# Mutational analysis of a minibinder against beta-aspartyl-peptidase

The target was beta-aspartyl-peptidase from Agaricomycotina.

Target sequence: MAPEHASSDERLPLLPTRRATRAQASYTLVIHGGAGTMDKSHSTPELRAQYKAALSKALVAGYEVLSSGGEALDAVVAAVSSMEDCPLFNAGKGAVFNVAGKNELEASVMISVPPSTHPSVPATRRGMGITLMTRARNPSHLARALYLSPETAAHTMLSGSPAEALGEVLGIELVDPSYFWTEQRWREHRRGLGLPEEPLPFPGEKDGHDQEEVPKELLDQLPTGTVGAVALDERGCIAACTSTGGRTNKLEGRVGDTPHMGAGFWAEEWHVEGWIRKAWMKATGKGSKIAVGVSGTGDGDYFIRLATASTIGRRMKYLHEPLEKAAKHCVEELRRDGGVGGVVALDNRGNVAMPLNCSGMYRGVVREDGIPKTAIFDDDELD

Starting binder sequence: MSKYDSPENAPFRRRLRRVLREDLGFSEEQIEEVADFLRENGFEGEEDLERRQEEVVELLERIAA

Predicted starting complex, target first:
């Protein structure tokens, strides 16, 4: 074995070196592809492998941004847009239908500190939510573009075709609404209303990069919600991005938690107050800055009623809870009210929390080593 | 004997004692009171202290009062 090239070379953990002068983790990306009730008896190894491959592809997309020194906002949008382009997930292409047989899409971004590339964005702007999108190919791209353009979009949440018109001026790609259609989601919509699934409205209308047939096994699976990502970049910034088609057979105009700041997504940084607490943080090699990012998935109305994502951050800020404790507490609050869901969350020390209160959540993480690790069912380990 | 006193935690012990003395103005007796707390409460490394940081901060506030 060549000692300098052995696997131990990349992870010499006891070297008392300059690594101690940086944050413990220099960058991290976590994602989810939705949480819900998942039936293992309707899941094949092949289908599970397809989902895990799609999760890994999204992780790699965001990792490429982070590993090149890029910003957290760009990393989460790269990861989420990878899933929006994948018809397996309920976002972008693959989004569910409302009761009227239409896709009405939602997305959001939030960031702990404005990106260094956009100094005109005020720190108090925080993020952007969009809802009732029918043409934005990648709703995550639209949410990012609007957030970065305060002169064009001064508000925190925008909806409908006016928001898409602003996006078009900003260079966002709009598509015909039929782009989002998939056979799986159409059949789920029809079955949910007790209506015939045939004939299909767009038989054979597929293009090459969206040509993958939905496996027959997937057509019998319950849909999962939402996709999302949280990233920590090298400068200590955290960003969250969330995107969804919402709930199958939702009423037209229903707005879920995804665009609702504080409900389905959150990102924030603060400085610990008090000279004693600051000294303790310094003694442990951690500065006084704390930051958090959260992206949620599940029964969006419960996330709204409980303000789930912001409550995680606020428990950390005001009760000084560690990330994992705060996230687990808030996901359990959903369960106590009867809400299904989970979150992925990250703090500026690289701690990851992925609690769920249901049988599954598509989820994954990648760190500096570039090795994606993913899981599906509640009893899975990340691998 | 305790994990707090082990050689691998010497950098942390030095950093902690420096901060307690210089930033909080603690006497050597007060610094040892903090060290004794860590020894007696099963300090298992810096990661464990993150989970238990509120116990430590409460102690520091009491000592500083």
């Amino acid at each position: 074995m060549a000692p300098e090239h052995a696997s131990s070379d990349e992870r010499l953990p006891l070297l008392p070196t300059r690594r101690a002068t940086r944050a413990q983790a220099s960058y991290t990306l976590v994602i989810h592809g939705g949480a819900g009730t998942m039936d293992k008896s309707h899941s094949t190894p092949e289908l599970r492998a397809q989902y895990k491959a799609a999760l890994s592809k999204a992780l790699v997309a965001g990792y490429e941004v982070l590993s090149s020194g890029g910003e957290a906002l760009d990393a989460v949008v790269a990861a989420v847009s990878s899933m929006e382009d994948c018809p397996l997930f309920n976002a972008g292409k693959g989004a569910v239908f409302n009761v009227a047989g239409k896709n009405e899409l939602e997305a959001s971004v939030m960031i702990s500190v404005p990106p260094s590339t956009h100094p005109s964005v005020p720190a108090t702007r925080r993020g952007m939510g969009i809802t009732l999108m029918t043409r934005a190919r990648n709703p995550s791209h639209l949410a990012r573009a609007l957030y970065l353009s305060p002169e064009t979009a001064a508000h925190t949440m925008l909806s409908g075709s006016p928001a898409e018109a602003l996006g078009e001026v900003l260079g966002i790609e709009l598509v015909d609404p039929s782009y989002f259609w998939t056979e799986q989601r159409w059949r789920e919509h029809r079955r949910g209303l007790g209506l015939p699934e045939e004939p299909l409205p767009f038989p054979g209308e597929k293009d090459g990069h969206d040509q993958e047939e939905v496996p027959k096994e997937l057509l019998d699976q319950l849909p999962t919600g939402t996709v999302g990502a949280v990233a920590l970049d090298e400068r200590g910034c955290i960003a969250a991005c969330t995107s969804t088609g919402g709930r199958t057979n939702k009423l037209e105009g229903r707005v879920g938690d995804t665009p609702h700041m504080g409900a389905g997504f959150w990102a924030e940084e603060w400085h610990v107050e008090g000279w004693i607490r600051k000294a303790w943080m310094k003694a442990t090699g951690k500065g006084s800055k704390i930051a958090v990012g959260v992206s949620g998935t599940g029964d969006g109305d419960y996330f709204i009623r409980l303000a789930t994502a912001s409550t995680i951050g606020r428990r950390m800020k005001y009760l000084h809870e560690p990330l994992e404790k705060a996230a687990k507490h808030c996901v359990e609050e959903l369960r106590r009210d009867g809400g299904v869901g989970g979150v992925v969350a990250l703090d500026n020390r690289g701690n990851v929390a992925m609690p769920l209160n249901c049988s599954g959540m598509y989820r994954g993480v990648v760190r500096e080593d570039g090795i994606p690790k993913t899981a599906i069912f509640d009893d899975d380990e990340l691998d | 004997m305790s994990k707090y006193d082990s050689p691998e935690n010497a950098p942390f012990r030095r950093r902690l004692r420096r901060v307690l003395r210089e930033d909080l103005g603690f006497s050597e007796e007060q610094i040892e009171e903090v060290a004794d707390f860590l020894r007696e409460n099963g300090f298992e490394g810096e990661e464990d202290l993150e989970r238990r940081q509120e116990e430590v901060v409460e102690l520091l506030e009491r000592i500083a009062a």

All structures and changes in binding were predicted computationally, and none was verified by experiment.

## 1. p.Asp23Glu

Carrying p.Asp23Glu, the binder was predicted to attach far less firmly than the starting design, which remained the running best. Binder Asp23, in helix 1, had formed a salt bridge with target Lys282, whereas the variant could not be placed reliably on the target. Glutamate retained the charge but added a methylene group, suggesting that side-chain length mattered here.

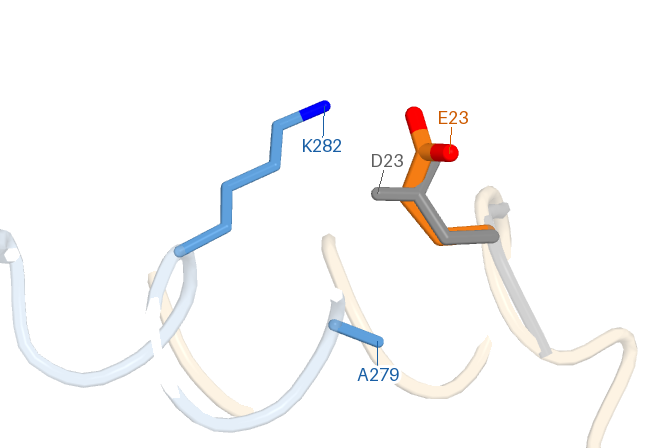
Binder p.Asp23Glu on the earlier pose, with the old side chain in gray, the new one in orange, and target Ala279 and Lys282 in blue. Here and below, any dashes link polar atoms that lie close in one sampled model; the description keeps to bonds found in a majority of the models.

## 2. p.Leu24Asp/p.Glu54Asn/p.Glu61Thr

Relative to the running best, p.Leu24Asp/p.Glu54Asn/p.Glu61Thr was predicted to strongly disfavor complex formation and was discarded. Binder Leu24, in helix 1, had rested against target Trp275, Ile276 and Ala279. In helix 4, Glu54 had paired with target Arg277, and Glu61 had touched target Ile276. No dependable binding mode emerged. Placing a charge against the nonpolar patch at position 24 was plausibly costly, although that mutation was not tested alone.

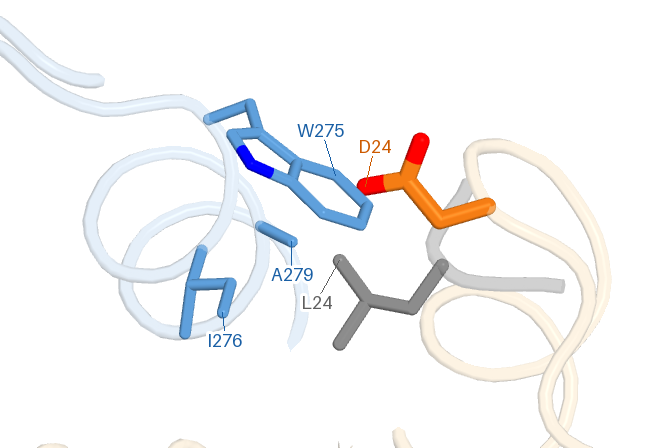
Binder p.Leu24Asp on the earlier pose, beside target Trp275, Ile276 and Ala279.

## 3. p.Glu50Trp/p.Glu54His

Here p.Glu50Trp/p.Glu54His was examined. Predicted binding was greatly diminished, and neither mutation was kept. Binder Glu50, in helix 3, had made a salt bridge to target Lys286 and a hydrogen bond to target Asn351, while binder Glu54 had engaged target Arg277. The variant's placement was uncertain, perhaps because two acidic partners of basic target residues were removed together.

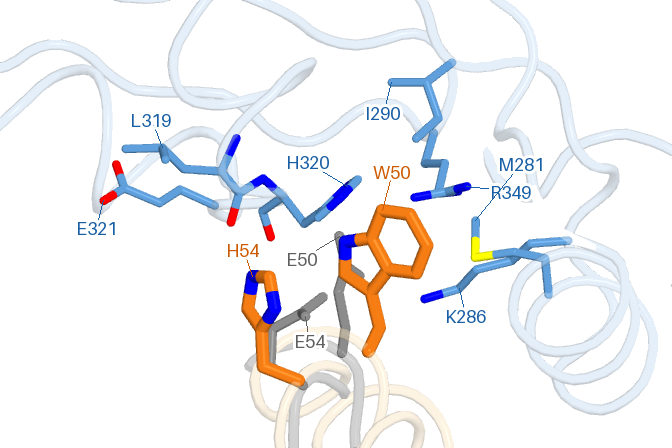
Binder p.Glu50Trp/p.Glu54His on the earlier pose, near target Lys286, Leu319, His320 and Arg349.

## 4. p.Asp23Arg/p.Leu49Ala/p.Ala64Arg

By the model's reckoning, the p.Asp23Arg/p.Leu49Ala/p.Ala64Arg variant was a much weaker binder than the running best, and it was set aside. Binder Asp23 had paired with target Lys282, Leu49 in helix 3 had leaned on target Trp280, and Ala64 in helix 4 had grazed target Ile276. No well-defined complex resulted. Repulsion from Lys282 and lost nonpolar contact with Trp280 could both have contributed.

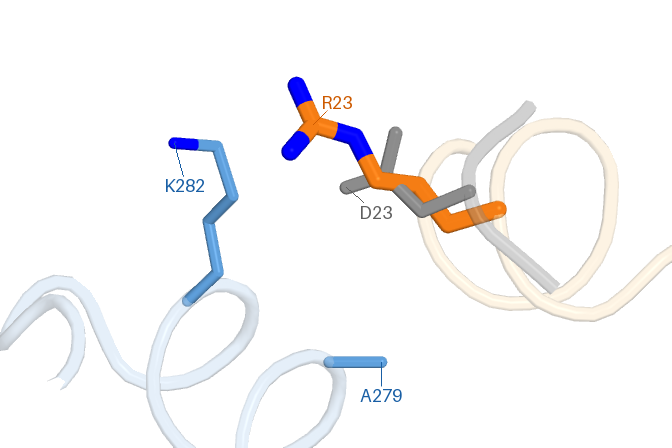
Binder p.Asp23Arg with target Ala279 and Lys282.

## 5. p.Glu54Asn

The bottom line on p.Glu54Asn was improved predicted binding, making this variant the running best. Binder Glu54 had formed a salt bridge with target Arg277 and lain against His320. Asn54 instead hydrogen-bonded to Arg277 and to the backbone of target Leu319, while binder Phe12 gained contact with target Trp280. The short amide, able to both donate and accept hydrogen bonds, apparently suited this site, and its benefit had probably been masked by the other mutations in variant 2.

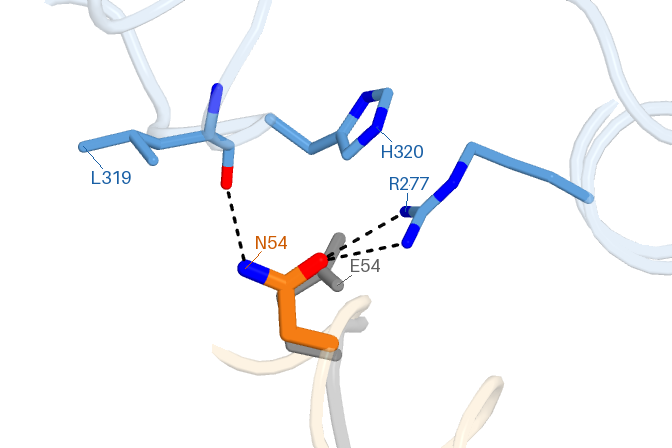
Binder p.Glu54Asn with target Arg277, Leu319 and His320.

## 6. p.Leu49Tyr

Binding was evaluated for p.Leu49Tyr, which severely hurt computed affinity and left the running best unchanged. Binder Leu49 had sat against target Trp280, but the variant had no trustworthy bound arrangement. The larger aromatic side chain may have been hard to accommodate in this particular sequence background.

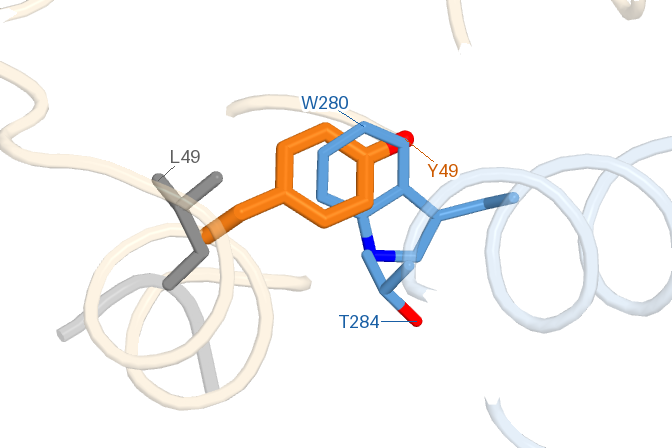
Binder p.Leu49Tyr on the earlier pose, beside target Trp280 and Thr284.

## 7. p.Asp23Gln/p.Asn54Met

Carrying p.Asp23Gln/p.Asn54Met, the binder was expected to attach much less firmly, and the pair was dropped. Its position on the target was unresolved. Glutamine lacked the charge that had paired binder Asp23 with target Lys282, and methionine could not reproduce the hydrogen bonds of Asn54 to target Arg277 and Leu319. Either loss could have been responsible.

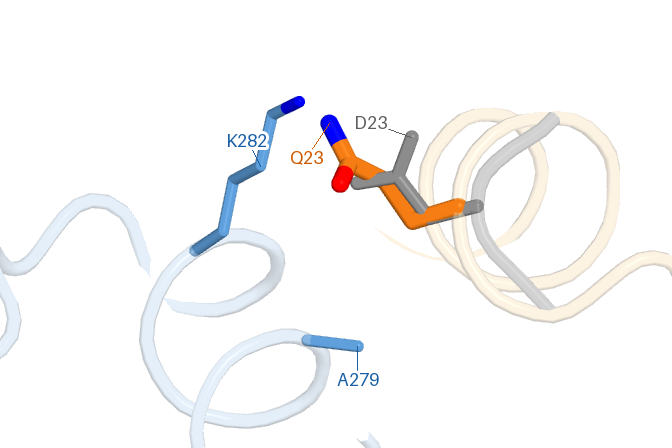
Binder p.Asp23Gln on the earlier pose, beside target Ala279 and Lys282.

## 8. p.Glu46Pro/p.Gln53Glu

Relative to the running best, p.Glu46Pro/p.Gln53Glu was predicted to favor complex formation, and both mutations were carried forward. In binder helix 4, Gln53 had hydrogen-bonded to the backbone of target His320, whereas Glu53 formed a salt bridge with target Arg277 and rested against Trp280. In helix 3, Glu46 had brushed target Thr284, and Pro46 made no consistent contact. Restoring an acidic partner for Arg277 offered a reasonable explanation, but the two mutations were not separated.

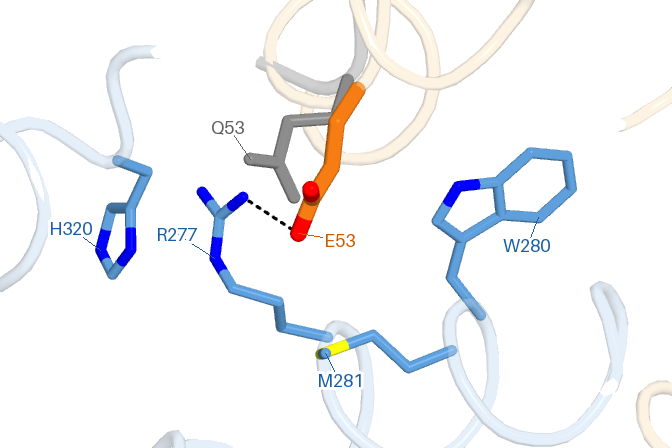
Binder p.Gln53Glu with target Arg277, Trp280, Met281 and His320.

## 9. p.Glu50Lys

Here p.Glu50Lys was examined. Modelled binding was sharply diminished, so Glu50 was retained. This binder glutamate had formed salt bridges with target Lys286 and Arg349, whereas lysine found no stable partner. The binder shifted, and its helix 1 residues Arg15 and Val19 lost packing contacts with the target helix. Charge reversal beside two basic residues probably caused the displacement.

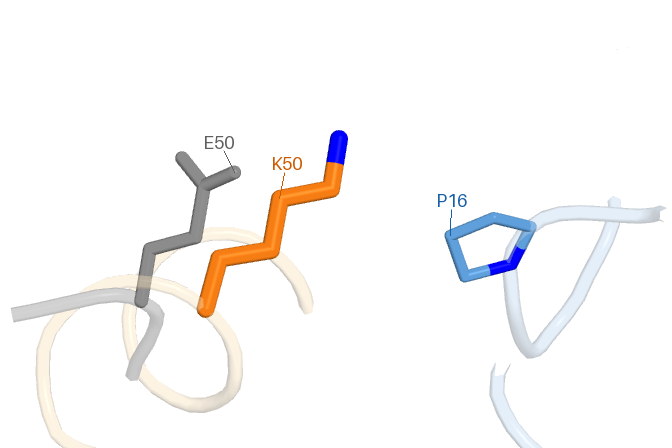
Binder p.Glu50Lys, with the two binders superposed and target Pro16 drawn.

## 10. p.Leu49Val/p.Asn54Glu/p.Val57Phe

By the model's reckoning, the p.Leu49Val/p.Asn54Glu/p.Val57Phe variant bound far more weakly than the running best, and it was not adopted. Binder Val49 still met target Trp280, as did Phe57 in helix 4. Glu54 recovered its salt bridge to target Arg277 but lacked the hydrogen bond to Leu319. The binder moved, picking up contacts with target Asp9, Leu12, Leu14 and Leu15 while losing some with Ala279, Lys282 and Ala283. Altered side-chain sizes around Trp280 may have unseated it, although no single cause was isolated.

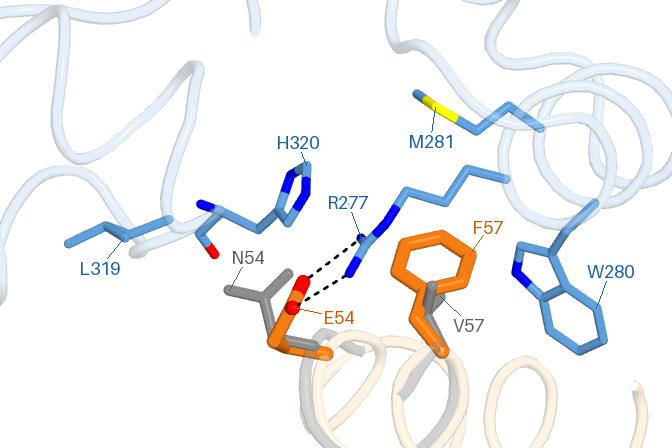
Binder p.Asn54Glu/p.Val57Phe in superposition, with target Arg277, Trp280, Leu319 and His320.

## 11. p.Arg14Glu/p.Leu49Tyr

For p.Arg14Glu/p.Leu49Tyr, the net prediction was improved binding, and the variant became the running best. Binder position 14, in helix 1, had no persistent target contact before or after, and Tyr49 touched target Trp280 more lightly than leucine had. Binder Phe12, Leu38 and Pro46 gained contacts with target Ala283, Trp280 and Thr284, respectively, while binder Asp23 and Val57 lost some packing.

The contacts did not explain the contrast with variant 6. Tyrosine may have depended on Glu14, on the intervening Pro46 and Glu53, or on a combination.

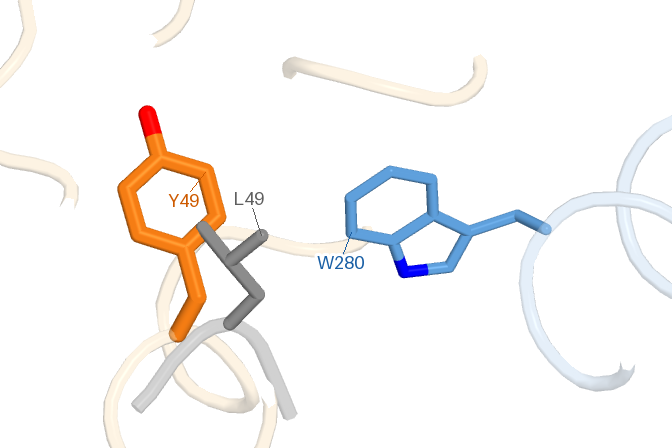
Binder p.Leu49Tyr in superposition, with target Trp280.

## 12. p.Glu40Arg/p.Arg51Ser/p.Leu59Ala

Binding was evaluated for p.Glu40Arg/p.Arg51Ser/p.Leu59Ala, which helped predicted affinity, and all three mutations were kept. Binder positions 40 (helix 2) and 59 (helix 4) made no lasting target contact in either form. The loop residue Arg51 had formed a salt bridge with target Glu324, whereas Ser51 only grazed target Pro322. Contact with target Thr284 passed from binder Pro46 to Tyr49. These changes did not readily account for the gain.

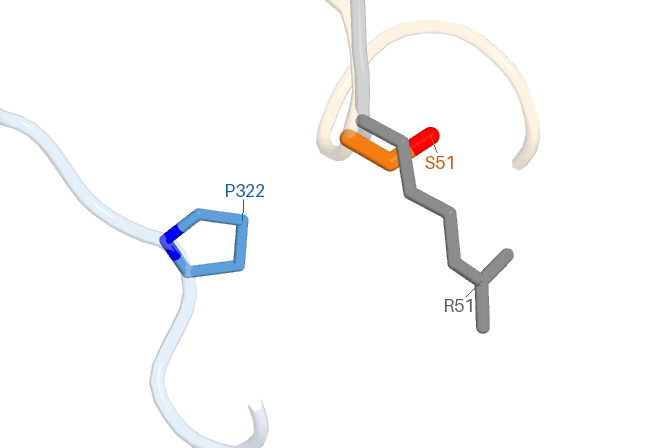
Binder p.Arg51Ser in superposition, with target Pro322.

## 13. p.Glu22Thr/p.Asn54Tyr

Carrying p.Glu22Thr/p.Asn54Tyr, the binder was predicted to hold the target far less firmly, and the running best stood. Binder position 22, in helix 1, had no regular target partner with either side chain. Tyr54 lost the hydrogen bonds to target Arg277 and Leu319 without replacing them, and binder Glu50 lost its packing against target Arg349. Position 54 was thus the likelier cause, though an unproven one.

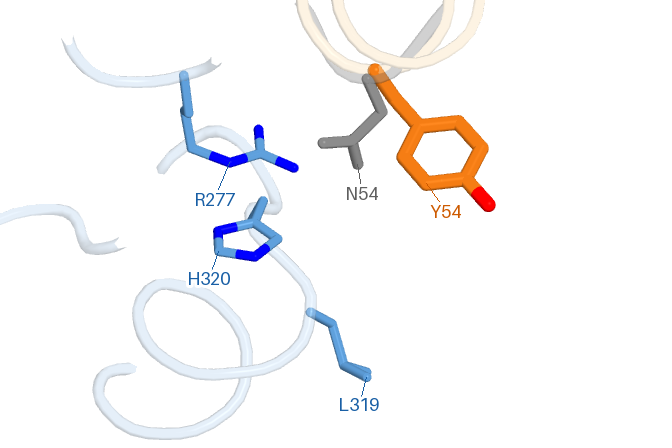
Binder p.Asn54Tyr with target Arg277, Leu319 and His320.

## 14. p.Leu60Met

Relative to the running best, p.Leu60Met seemed to leave modelled complex formation essentially unaffected, and leucine was retained. Binder Leu60, in helix 4, had contacted target Ile276, and Met60 reached both Ile276 and Trp280. The site apparently tolerated either nonpolar side chain, with no clear reward for the extra contact.

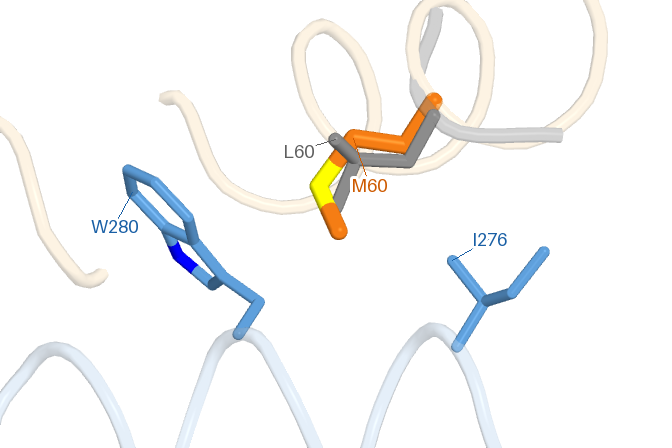
Binder p.Leu60Met with target Ile276 and Trp280.

## 15. p.Leu38Phe/p.Asn54His

Here p.Leu38Phe/p.Asn54His was examined. Computed binding was greatly diminished, and the variant was rejected. In binder helix 2, Phe38 settled against target Trp280, which leucine had only skimmed. His54, however, kept neither hydrogen bond of Asn54. Binder Tyr49 also left target Thr284, and Glu50 exchanged its salt bridge with target Arg349 for packing against Lys286. The lost polar interactions probably outweighed the added aromatic contact, although neither mutation was tested alone.

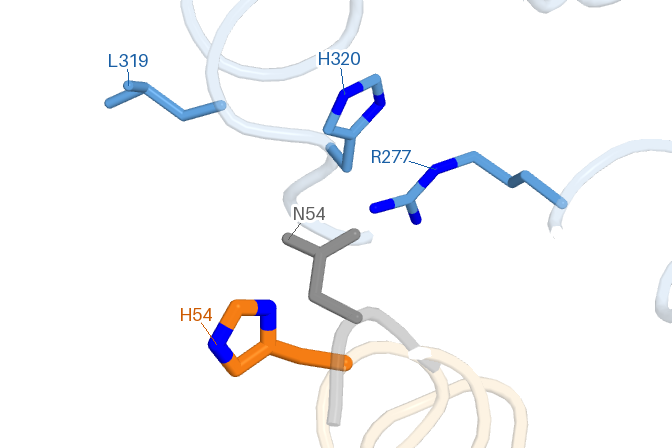
Binder p.Asn54His with target Arg277, Leu319 and His320.

## Final design and interface preferences

The best design overall was variant 12, which carried p.Arg14Glu/p.Glu40Arg/p.Glu46Pro/p.Leu49Tyr/p.Arg51Ser/p.Gln53Glu/p.Glu54Asn/p.Leu59Ala. It was predicted to bind far better than the starting design, and its interface was modelled with confidence.

Final binder sequence: MSKYDSPENAPFRERLRRVLREDLGFSEEQIEEVADFLRRNGFEGPEDYESRENEVVEALERIAA

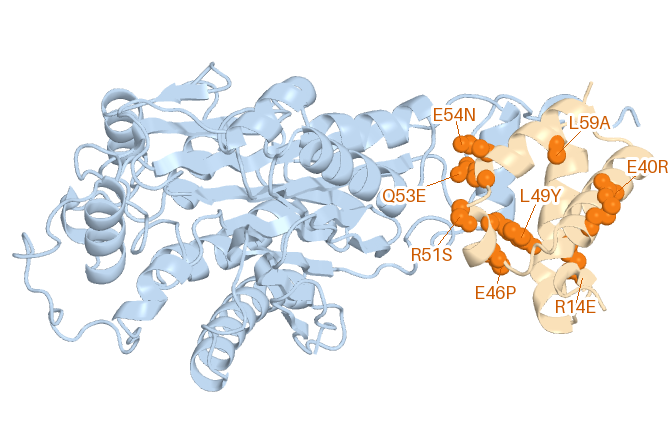
The final complex, with the target in pale blue, the binder in pale orange, and side chains differing from the start as orange spheres.

The predictions favored a largely nonpolar binder face against the target helix spanning Trp275 to Thr284. Binder Phe12, Leu16, Tyr49 and Val56 gathered around target Trp280, Val19 and Leu24 covered target Ala279, and Leu60 met target Ile276, where methionine also served.

Around that face, the predictions favored acidic binder side chains opposite basic target residues: Asp23 for Lys282, Glu50 for Arg349, and Glu53 for Arg277. At binder position 54 they favored asparagine, whose short amide linked target Arg277 and the Leu319 backbone and gave the only gain traced to a single mutation.

They argued against lengthening Asp23 or reversing the charge of Glu50 and, from combined mutations only, against a charge at position 24 or a bulky residue at position 54. Tyrosine at position 49 depended on its sequence background, and extra packing was not favored when the polar contacts of Asn54 were lost along with it.